# Fitting a nanobody to a staphylococcal replication initiator

How can a binder grip a surface where oily side chains lie among charged ones? It must cover the hydrocarbon while leaving polar groups either hydrated or paired. This is the problem posed by our target, a Staphylococcus protein containing a replication initiator A N-terminal domain, whose site mixes isoleucines with acidic residues and lysines.

Target sequence: MGQPNTKHFVIDKILFEKEEYRSLSDGAKLTYGILDDYIKVAIDNKWIDQDGIYIWISSEQLGYILNKSNNTVSKIKKELEEVGLLKQKRVGRSQPNKLYIAEPTE

Starting nanobody: EVQLVESGGGLVQPGGSLRLSCAASDYPVSYMLVGWYRQAPGKGREFVAAIIRDDTLLYADSVKGRFTISRDNSKNTVYLQMNSLRAEDTAVYYCAAARGRSTLFPYWGQGTQVTVSS

Predicted structure:
């Protein structure tokens, strides 16, 4: 609990080093760090299902944090999915997708 | 590759107790997210309990106060102590794990049957 009270996001250096991650936009790299920080929120809210711990945040909320449109957030999430750093699961029409993140591979 | 082996299942009377074990190989459980799930016949898998790298514990409401998850790093094993068992707890119990900060469970055991019956 003390660790999640920090005033910064952590950005993994491997996203700038490994070729498959270097193609990610700056926004995608930042978004991964934001989602990683939200794991604490997910734990506090008991956001866990049969697939694992999910971050349940809307594209609108992410767009607010990033100061980007919903369309840009959607593109960013697609980037992360393409490199295996994000999986999305649809819940329902008026609900955000569940977001699961993966550790970057060396 | 992480491999998980569950044990400790069996047949028990209502009100009884069982202790399930999830032994991990090839990676320290101290650096994992480890969870227990269960699946009754004709139902989807449901979350039971989890332990996080920092020893934060999560429980499904249906088992809170009756089940306790714990970790023994020297044996590389996670335990689920199940007390006050009910017929509704009958299921195959699965151990699941993710390494590091991953939140999606790529590693699953084969399951151990728990049957609560008079």
């Amino acid at each position: 609990m003390g660790q999640p009270n920090t005033k910064h996001f952590v950005i993994d250096k491997i996203l700038f080093e490994k070729e498959e991650y270097r193609s990610l936009s700056d926004g995608a790299k930042l978004t991964y760090g934001i989602l990683d920080d939200y794991i604490k929120v997910a734990i506090d809210n008991k956001w866990i299902d049969q697939d694992g711990i999910y971050i349940w945040i809307s594209s609108e909320q992410l767009g607010y944090i990033l100061n980007k449109s919903n369309n840009t957030v959607s593109k960013i999430k697609k980037e992360l999915e393409e490199v295996g750093l994000l999986k999305q699961k649809r819940v329902g029409r008026s609900q955000p997708n569940k977001l699961y993140i993966a550790e970057p591979t060396e | 590759e992480v491999q998980l082996v569950e044990s400790g299942g069996g047949l028990v009377q209502p009100g009884g107790s069982l202790r399930l074990s999830c032994a991990a190989s090839d990676y320290p459980v101290s650096y994992m997210l480890v969870g227990w799930y269960r699946q009754a016949p004709g139902k989807g898998r449901e979350f039971v309990a989890a332990i996080i790298r920092d020893d934060t514990l999560l429980y499904a409401d249906s088992v809170k106060g009756r089940f306790t998850i714990s970790r023994d790093n020297s044996k590389n094993t996670v335990y689920l102590q199940m007390n006050s068992l009910r017929a509704e707890d009958t299921a195959v119990y699965y151990c699941a794990a993710a390494r590091g900060r991953s939140t999606l469970f790529p590693y699953w055991g084969q399951g151990t049957q728990v049957t609560v019956s008079s």

All structures and outcomes here are computed predictions of the interface, unsupported by experiment. Residues are numbered sequentially along each chain, not by an antibody scheme. Every substitution is in the binder, whose variable loops are CDR1, CDR2 and CDR3. Each mutant is built from and compared with the template, the best design so far.

## CDR2 and the flanks of CDR3

Problem: Binder Ile52 rests on target Ile43, and binder Gly100 grazes target Glu103. What does p.Ile52Trp/p.Gly100Ser do?

Solution: Predicted affinity falls. The tryptophan reaches target Ile39 as well as Ile43, and nearby binder residues engage target Lys40, but binder Arg101 stops packing against target Asp36. The added contacts apparently fail to offset some cost, which could come from either substitution.

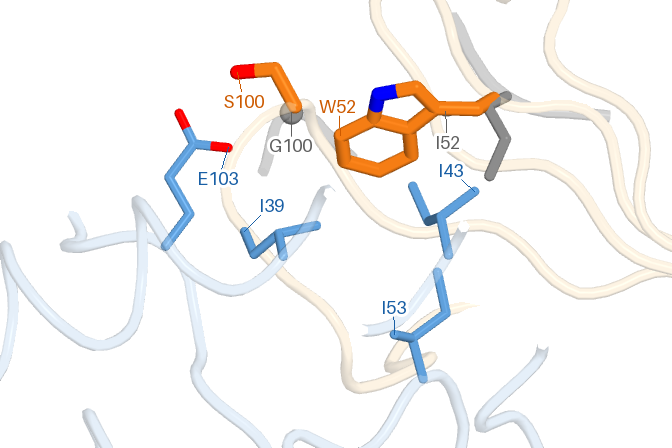
The p.Ile52Trp/p.Gly100Ser sites, with old side chains gray, new ones orange, and target Ile39, Ile43, Ile53 and Glu103 blue. These views use one predicted model apiece and draw its polar contacts as dashes; a bond that most other predictions lack is treated as absent in the text.

Problem: Binder Phe105 lies against target Gly52 and shares a backbone hydrogen bond with target Asp51, while binder Gly100 makes little contact. How does p.Gly100Gln/p.Phe105Val fare?

Solution: It scores far below the template. The glutamine's backbone bonds to target Glu103, but valine loses the Gly52 packing, and binder Arg101 again loses its packing on target Asp36. Valine may be too short, or the loop may miss glycine's flexibility.

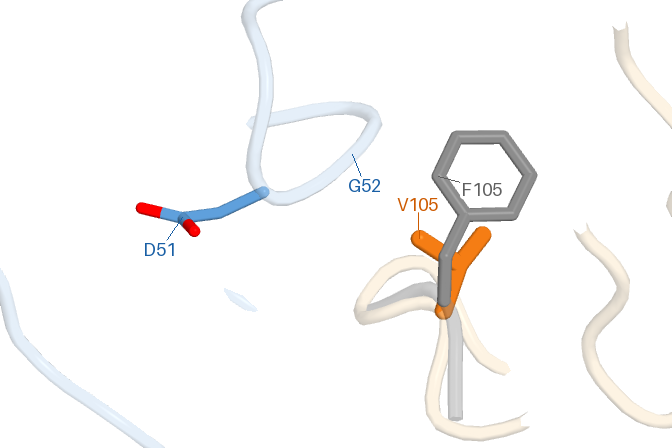
Binder p.Phe105Val beside target Asp51 and Gly52.

Problem: Binder Ile52 and Phe105 cover target Ile43 and Gly52, respectively. What follows from p.Ile52Thr/p.Phe105Ile?

Solution: Predicted affinity rises, and this mutant becomes the template. Binder Ile105 keeps the backbone bond and presses on both target Asp51 and Gly52. Binder Thr52 only brushes target Ile43, but binder Thr56 now packs there, and binder Leu104 gains a backbone bond to target Ile101. Both loops may settle more closely, though neither substitution is tested alone.

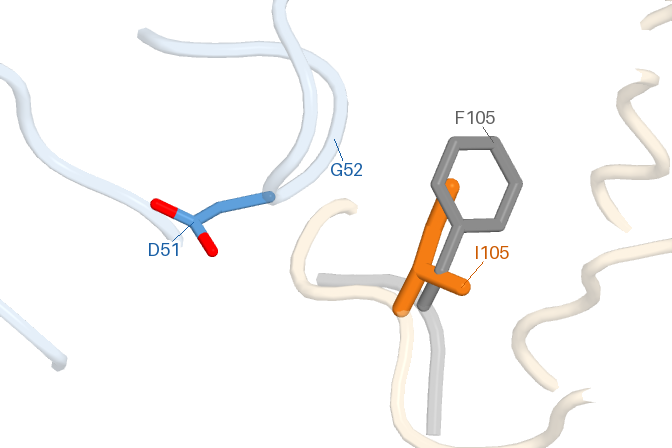
Binder p.Phe105Ile with target Asp51 and Gly52.

Problem: Binder Thr56 now leans on target Ile43, and binder Ile105 on target Asp51 and Gly52. What would you expect of p.Thr56Asp/p.Ile105Arg?

Solution: The pair is predicted to be very harmful. No reliable bound arrangement emerges, so contacts cannot explain the result. One possibility is the cost of stripping water from a carboxylate beside an isoleucine.

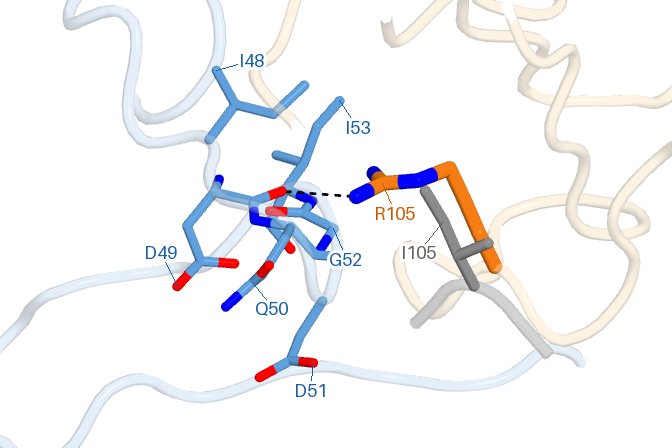
Binder p.Ile105Arg and the target stretch from Ile48 to Ile53.

Problem: Binder Arg101 forms salt bridges with target Asp12, Asp36 and Glu103, while binder Leu58 skims the surface around target Ile48. Does p.Leu58Trp/p.Arg101Trp help or hurt?

Solution: It is expected to hurt greatly. Binder Trp58 covers target Ile43, Ile48 and Ile53, but binder Trp101 merely rests on target Asp36. Losing the arginine's charge pairing probably dominates, even though binder Arg99 picks up target Glu103.

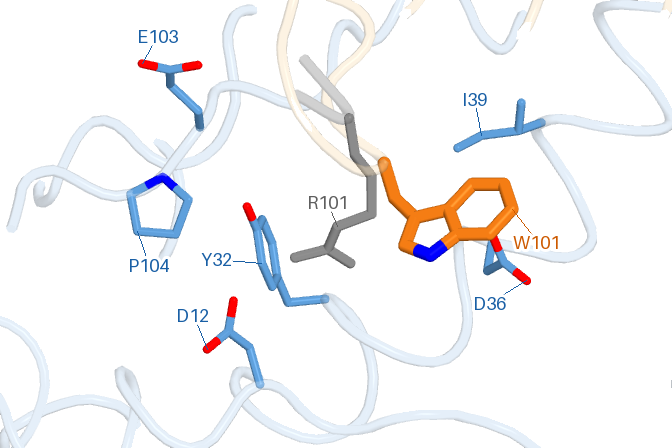
Binder p.Arg101Trp amid target residues including Asp12, Asp36 and Glu103.

## CDR3 around target Asp51 and Lys87

Problem: Binder Leu104 nestles against target Asp51, Lys87 and Tyr100. What happens with p.Leu104Tyr?

Solution: The mutant is expected to be a stronger binder and becomes the template. Tyrosine touches the same residues, although the backbone bond to target Ile101 disappears. A broad ring plausibly fits the lysine's hydrocarbon stem and the target's tyrosine better than leucine does.

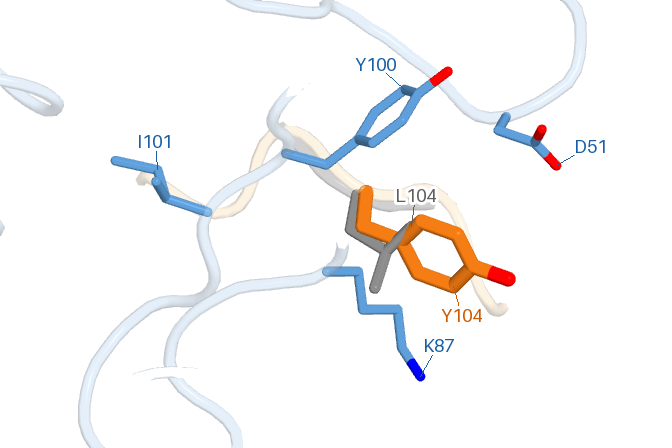
Binder p.Leu104Tyr with target Asp51, Lys87, Tyr100 and Ile101.

Problem: Binder Ile105 contacts target Asp51 and Gly52, whereas binder Pro106 has no lasting partner. Where does p.Ile105Tyr/p.Pro106Ser land?

Solution: It scores above the template, and both substitutions carry forward. The tyrosine extends the packing to target Gln50, and binder Leu58 trades target Lys46 for Ile48. The ring's reach is a likely reason, but serine, still without a steady contact, could act through loop shape.

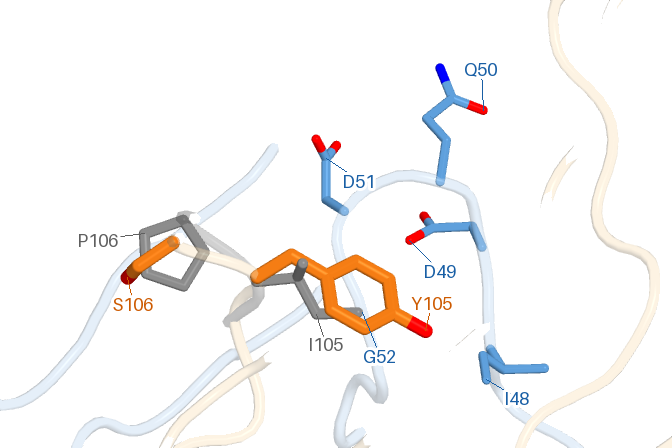
Binder p.Ile105Tyr/p.Pro106Ser along target Ile48 to Gly52.

Problem: Binder Leu33 touches target Ile53, and binder Tyr104 sits against target Asp51, Lys87 and Tyr100. What is the effect of p.Leu33Ala/p.Tyr104Asp?

Solution: Predicted affinity falls sharply. Aspartate forms a salt bridge with target Lys87 but abandons the other partners, alanine loses target Ile53, and binder Tyr105 sheds some packing. One exposed ion pair seems a poor exchange for that much covered surface.

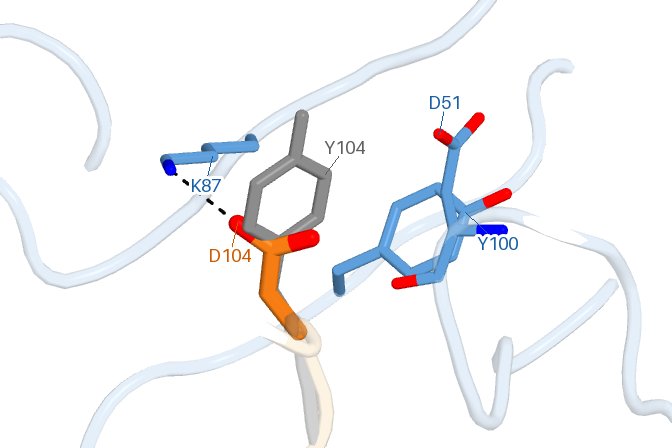
Binder p.Tyr104Asp near target Asp51, Lys87 and Tyr100.

## The middle of CDR3

Problem: Binder Ser102 touches target Ala102 and bonds to the backbone of target Glu103. Binder Thr103 packs against target Ile39 and Ile53, and uses both hydroxyl and backbone to bond to the main chain of target Ile53 and Ile101. How does p.Ser102Phe/p.Thr103Ala compare?

Solution: It is expected to be a weaker binder. Phenylalanine spreads over target Ala102, Glu103 and Pro104, and alanine keeps the backbone pairing, but both hydroxyls and the Ile39 contact are gone. The added packing probably cannot replace those hydrogen bonds.

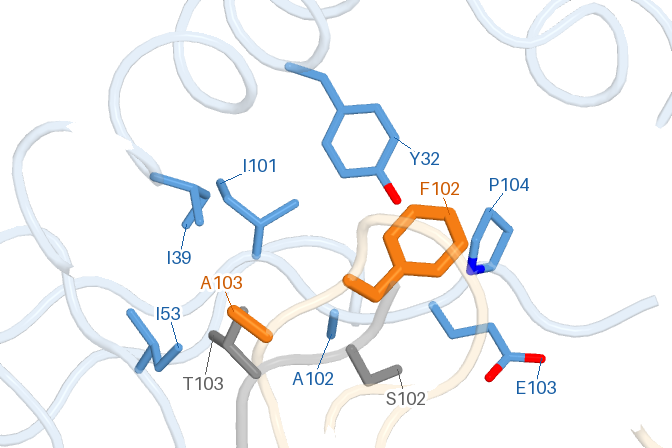
Binder p.Ser102Phe/p.Thr103Ala with target residues including Ile39, Ile53 and Ile101 to Pro104.

Problem: Binder Arg101 pairs with target Asp12 and Asp36, and binder Thr103 links target Ile53 and Ile101. What comes of p.Arg101Pro/p.Thr103Phe?

Solution: The mutant scores far below the template. Proline touches target Glu103 and phenylalanine adds packing on target Ile101, but the salt bridges and hydroxyl bonds vanish, as does some CDR2 packing. Either polar loss could be responsible.

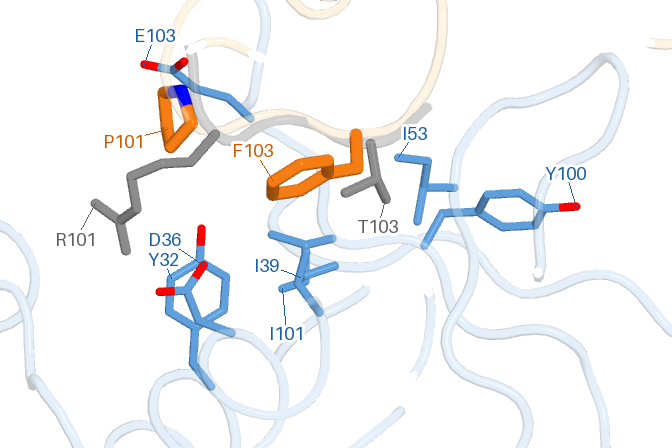
Binder p.Arg101Pro/p.Thr103Phe with target residues including Asp36, Ile53, Ile101 and Glu103.

Problem: Binder Leu33 meets target Ile53, and binder Tyr104 meets target Asp51, Lys87 and Tyr100. What does p.Leu33Val/p.Tyr104Ser change?

Solution: It is predicted to be harmful. Valine preserves its contact, while serine hardly reaches the tyrosine's partners, which makes the missing ring the likelier cause.

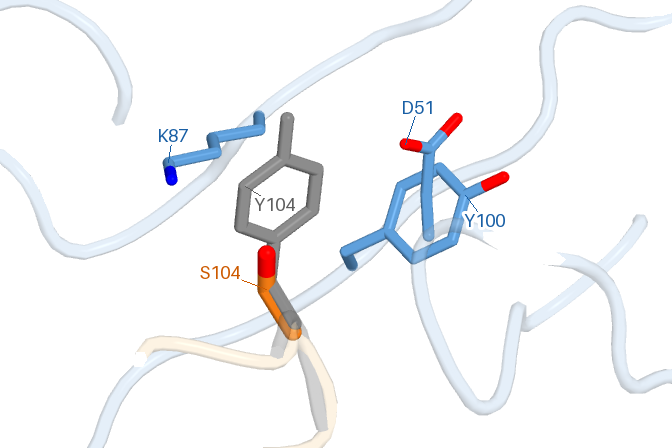
Binder p.Tyr104Ser beside target Asp51, Lys87 and Tyr100.

Problem: With binder Tyr104 in that same niche and binder Gly100 just brushing target Glu103, how does p.Gly100Asp/p.Tyr104His fare?

Solution: It is predicted to be harmless, without displacing the template. Histidine retains all the tyrosine's partners, suggesting that another flat ring can serve. The aspartate lies against target Glu103, and binder Arg101 regains its salt bridge there. Glycine is evidently not essential at binder position 100.

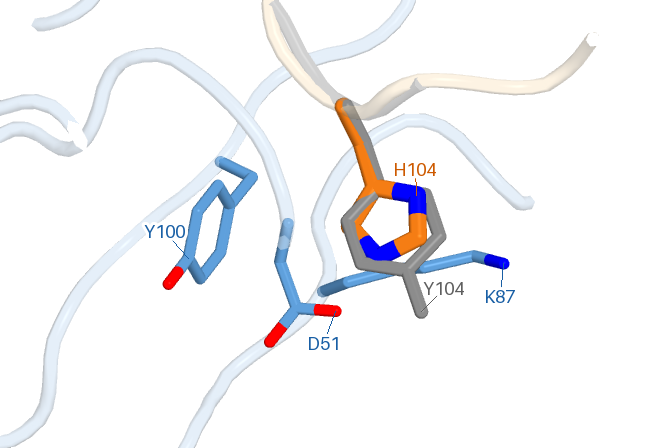
Binder p.Tyr104His beside target Asp51, Lys87 and Tyr100.

## The loops around the target's isoleucines

Problem: Binder Leu58 rests on target Ile48. Does moving its branch point, through p.Leu58Ile, matter?

Solution: Predicted affinity is about unchanged, and the template stays. Isoleucine keeps target Ile48 and adds Ile43, so this patch appears to accept either aliphatic shape.

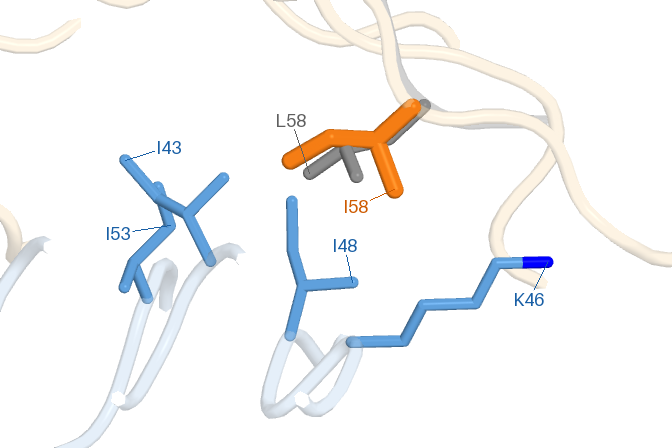
Binder p.Leu58Ile among target Ile43, Lys46, Ile48 and Ile53.

Problem: Binder Gly100 lies at the edge of target Glu103, and binder Thr103 bonds to target Ile53 and Ile101. What about p.Gly100Pro/p.Thr103Met?

Solution: This is expected to be a much weaker binder. Methionine keeps the packing and backbone pairing but has no hydroxyl. Proline makes no steady contact, and binder Arg101 and Ser102 lose their hydrogen bonds to target Glu103, perhaps because the loop is distorted.

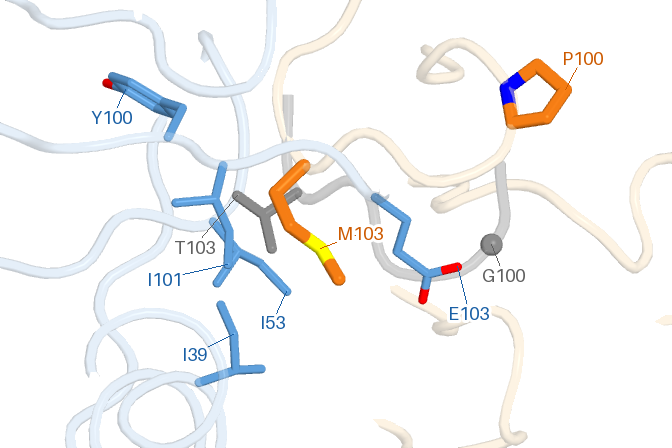
Binder p.Gly100Pro/p.Thr103Met with target Ile39, Ile53, Tyr100, Ile101 and Glu103.

Problem: Binder Tyr59 has no persistent target contact, while binder Tyr105 spans target Gln50 to Gly52. What does p.Tyr59Asp/p.Tyr105Thr bring?

Solution: It is expected to hurt. Aspartate forms a salt bridge with target Lys46, and threonine bonds to the backbone of target Gln50 and Asp51. However, threonine packs only against Asp51, and binder Thr52 and Leu58 lose their isoleucine contacts. The new polar links probably repay too little of the lost packing.

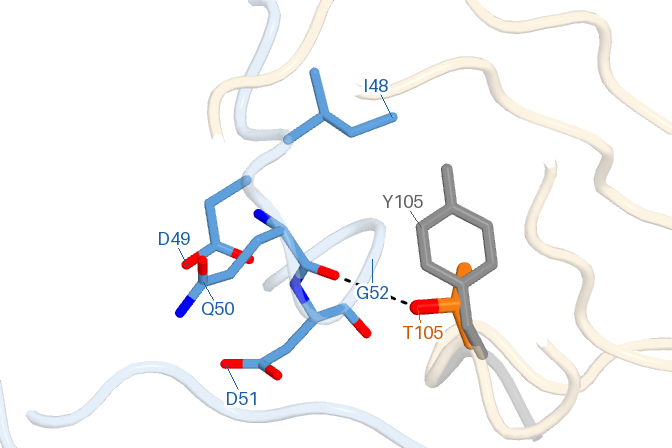
Binder p.Tyr105Thr along target Ile48 to Gly52.

Problem: Binder Leu58 touches target Ile48, and binder Tyr59 remains unengaged. Where does p.Leu58Ile/p.Tyr59Thr stand?

Solution: It scores about level with the template, which is kept. Isoleucine contacts target Ile43, Lys46 and Ile48, and the threonine's backbone bonds to that lysine. Extra contacts here seem to count for little.

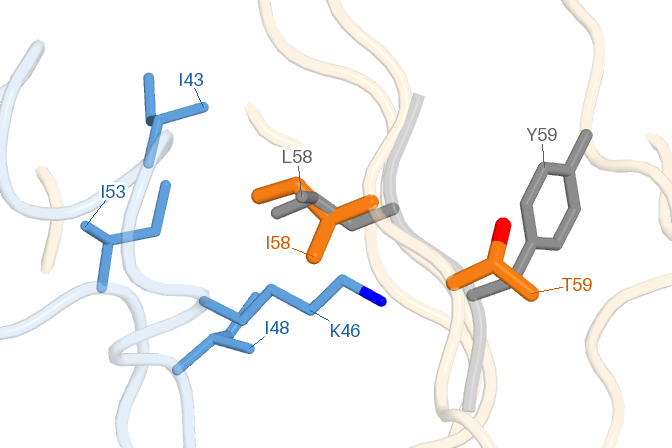
Binder p.Leu58Ile/p.Tyr59Thr near target Ile43, Lys46, Ile48 and Ile53.

Problem: Binder Leu33 covers target Ile53, and binder Arg99 grazes target Glu103. What results from p.Leu33Pro/p.Arg99Pro?

Solution: Predicted affinity falls steeply. Binder Pro33 scarcely reaches Ile53, binder Pro99 stays marginal, and binder Tyr105 loses target Gln50. These small changes do not fully explain the drop; proline's rigid backbone and missing amide hydrogen may disturb the loops.

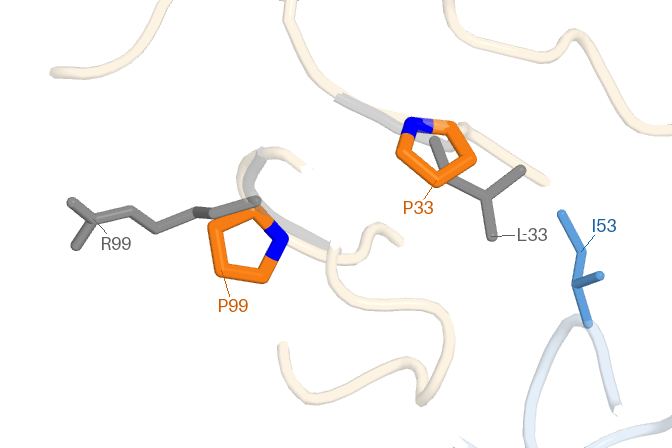
Binder p.Leu33Pro/p.Arg99Pro with target Ile53.

Problem: The hydroxyls of binder Ser102 and Thr103 bond to the target backbone, the first at Glu103 and the second at Ile53 and Ile101. How does p.Ser102His/p.Thr103Phe do?

Solution: It is predicted to be strongly harmful. Histidine still touches target Ala102, and phenylalanine meets target Ile39, Ile53 and Ile101, but the hydroxyl bonds are lost. Binder Thr52 and Leu58 lose packing, as in the earlier Phe103 mutant, hinting that the ring pushes CDR2 away.

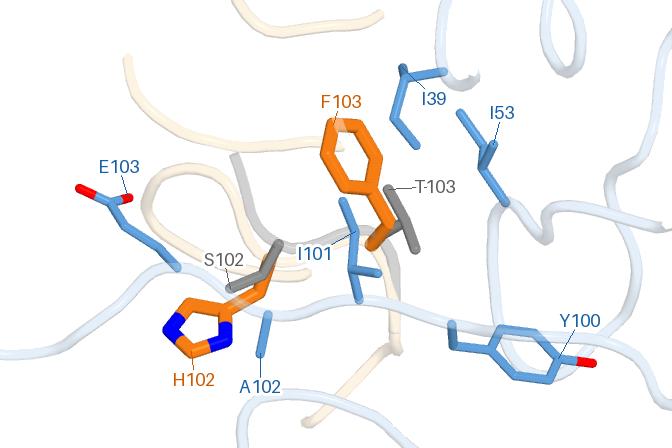
Binder p.Ser102His/p.Thr103Phe with target Ile39, Ile53 and Tyr100 to Glu103.

## The whole interface

The best design carries p.Ile52Thr/p.Leu104Tyr/p.Phe105Tyr/p.Pro106Ser. It has a confidently modelled interface and is expected to be a much stronger binder than the starting nanobody.

Final sequence: EVQLVESGGGLVQPGGSLRLSCAASDYPVSYMLVGWYRQAPGKGREFVAAITRDDTLLYADSVKGRFTISRDNSKNTVYLQMNSLRAEDTAVYYCAAARGRSTYYSYWGQGTQVTVSS

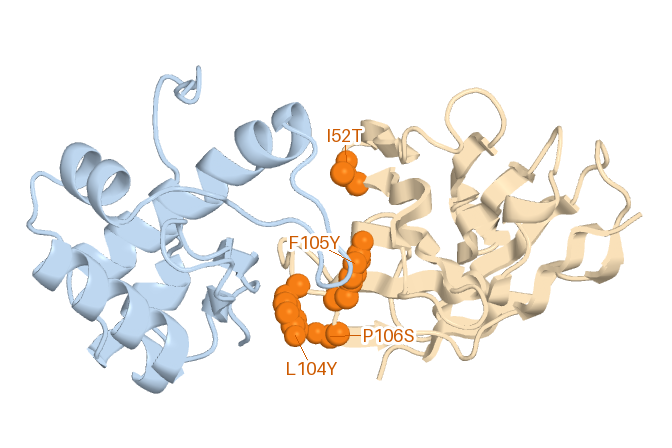
The final complex, with the target pale blue, the binder pale orange and the side chains that differ from the start as orange spheres.

The predictions favor a CDR3 that combines precise polar contacts with flat rings. Binder Arg101 supplies a positive charge for target Asp12 and Asp36, while binder Ser102 and Thr103 offer small hydroxyl side chains to the target backbone. Binder position 104 suits tyrosine, or apparently histidine, against target Asp51, Lys87 and Tyr100. Binder position 105 does best with tyrosine lying across target Gln50 to Gly52. Among these preferences, only tyrosine over leucine at 104 rests on an isolated substitution.

Around that core, the predictions favor modest, uncharged binder side chains on the target's isoleucines: Leu33, Thr52, Thr56 and either leucine or isoleucine at 58. They argue against removing the binder's charge at 101 or hydroxyl at 103, placing small or charged residues at 104 and 105, and introducing proline at 33 or 99 to 101. A new salt bridge or a bulkier side chain is expected to be a poor trade when it costs these existing interactions.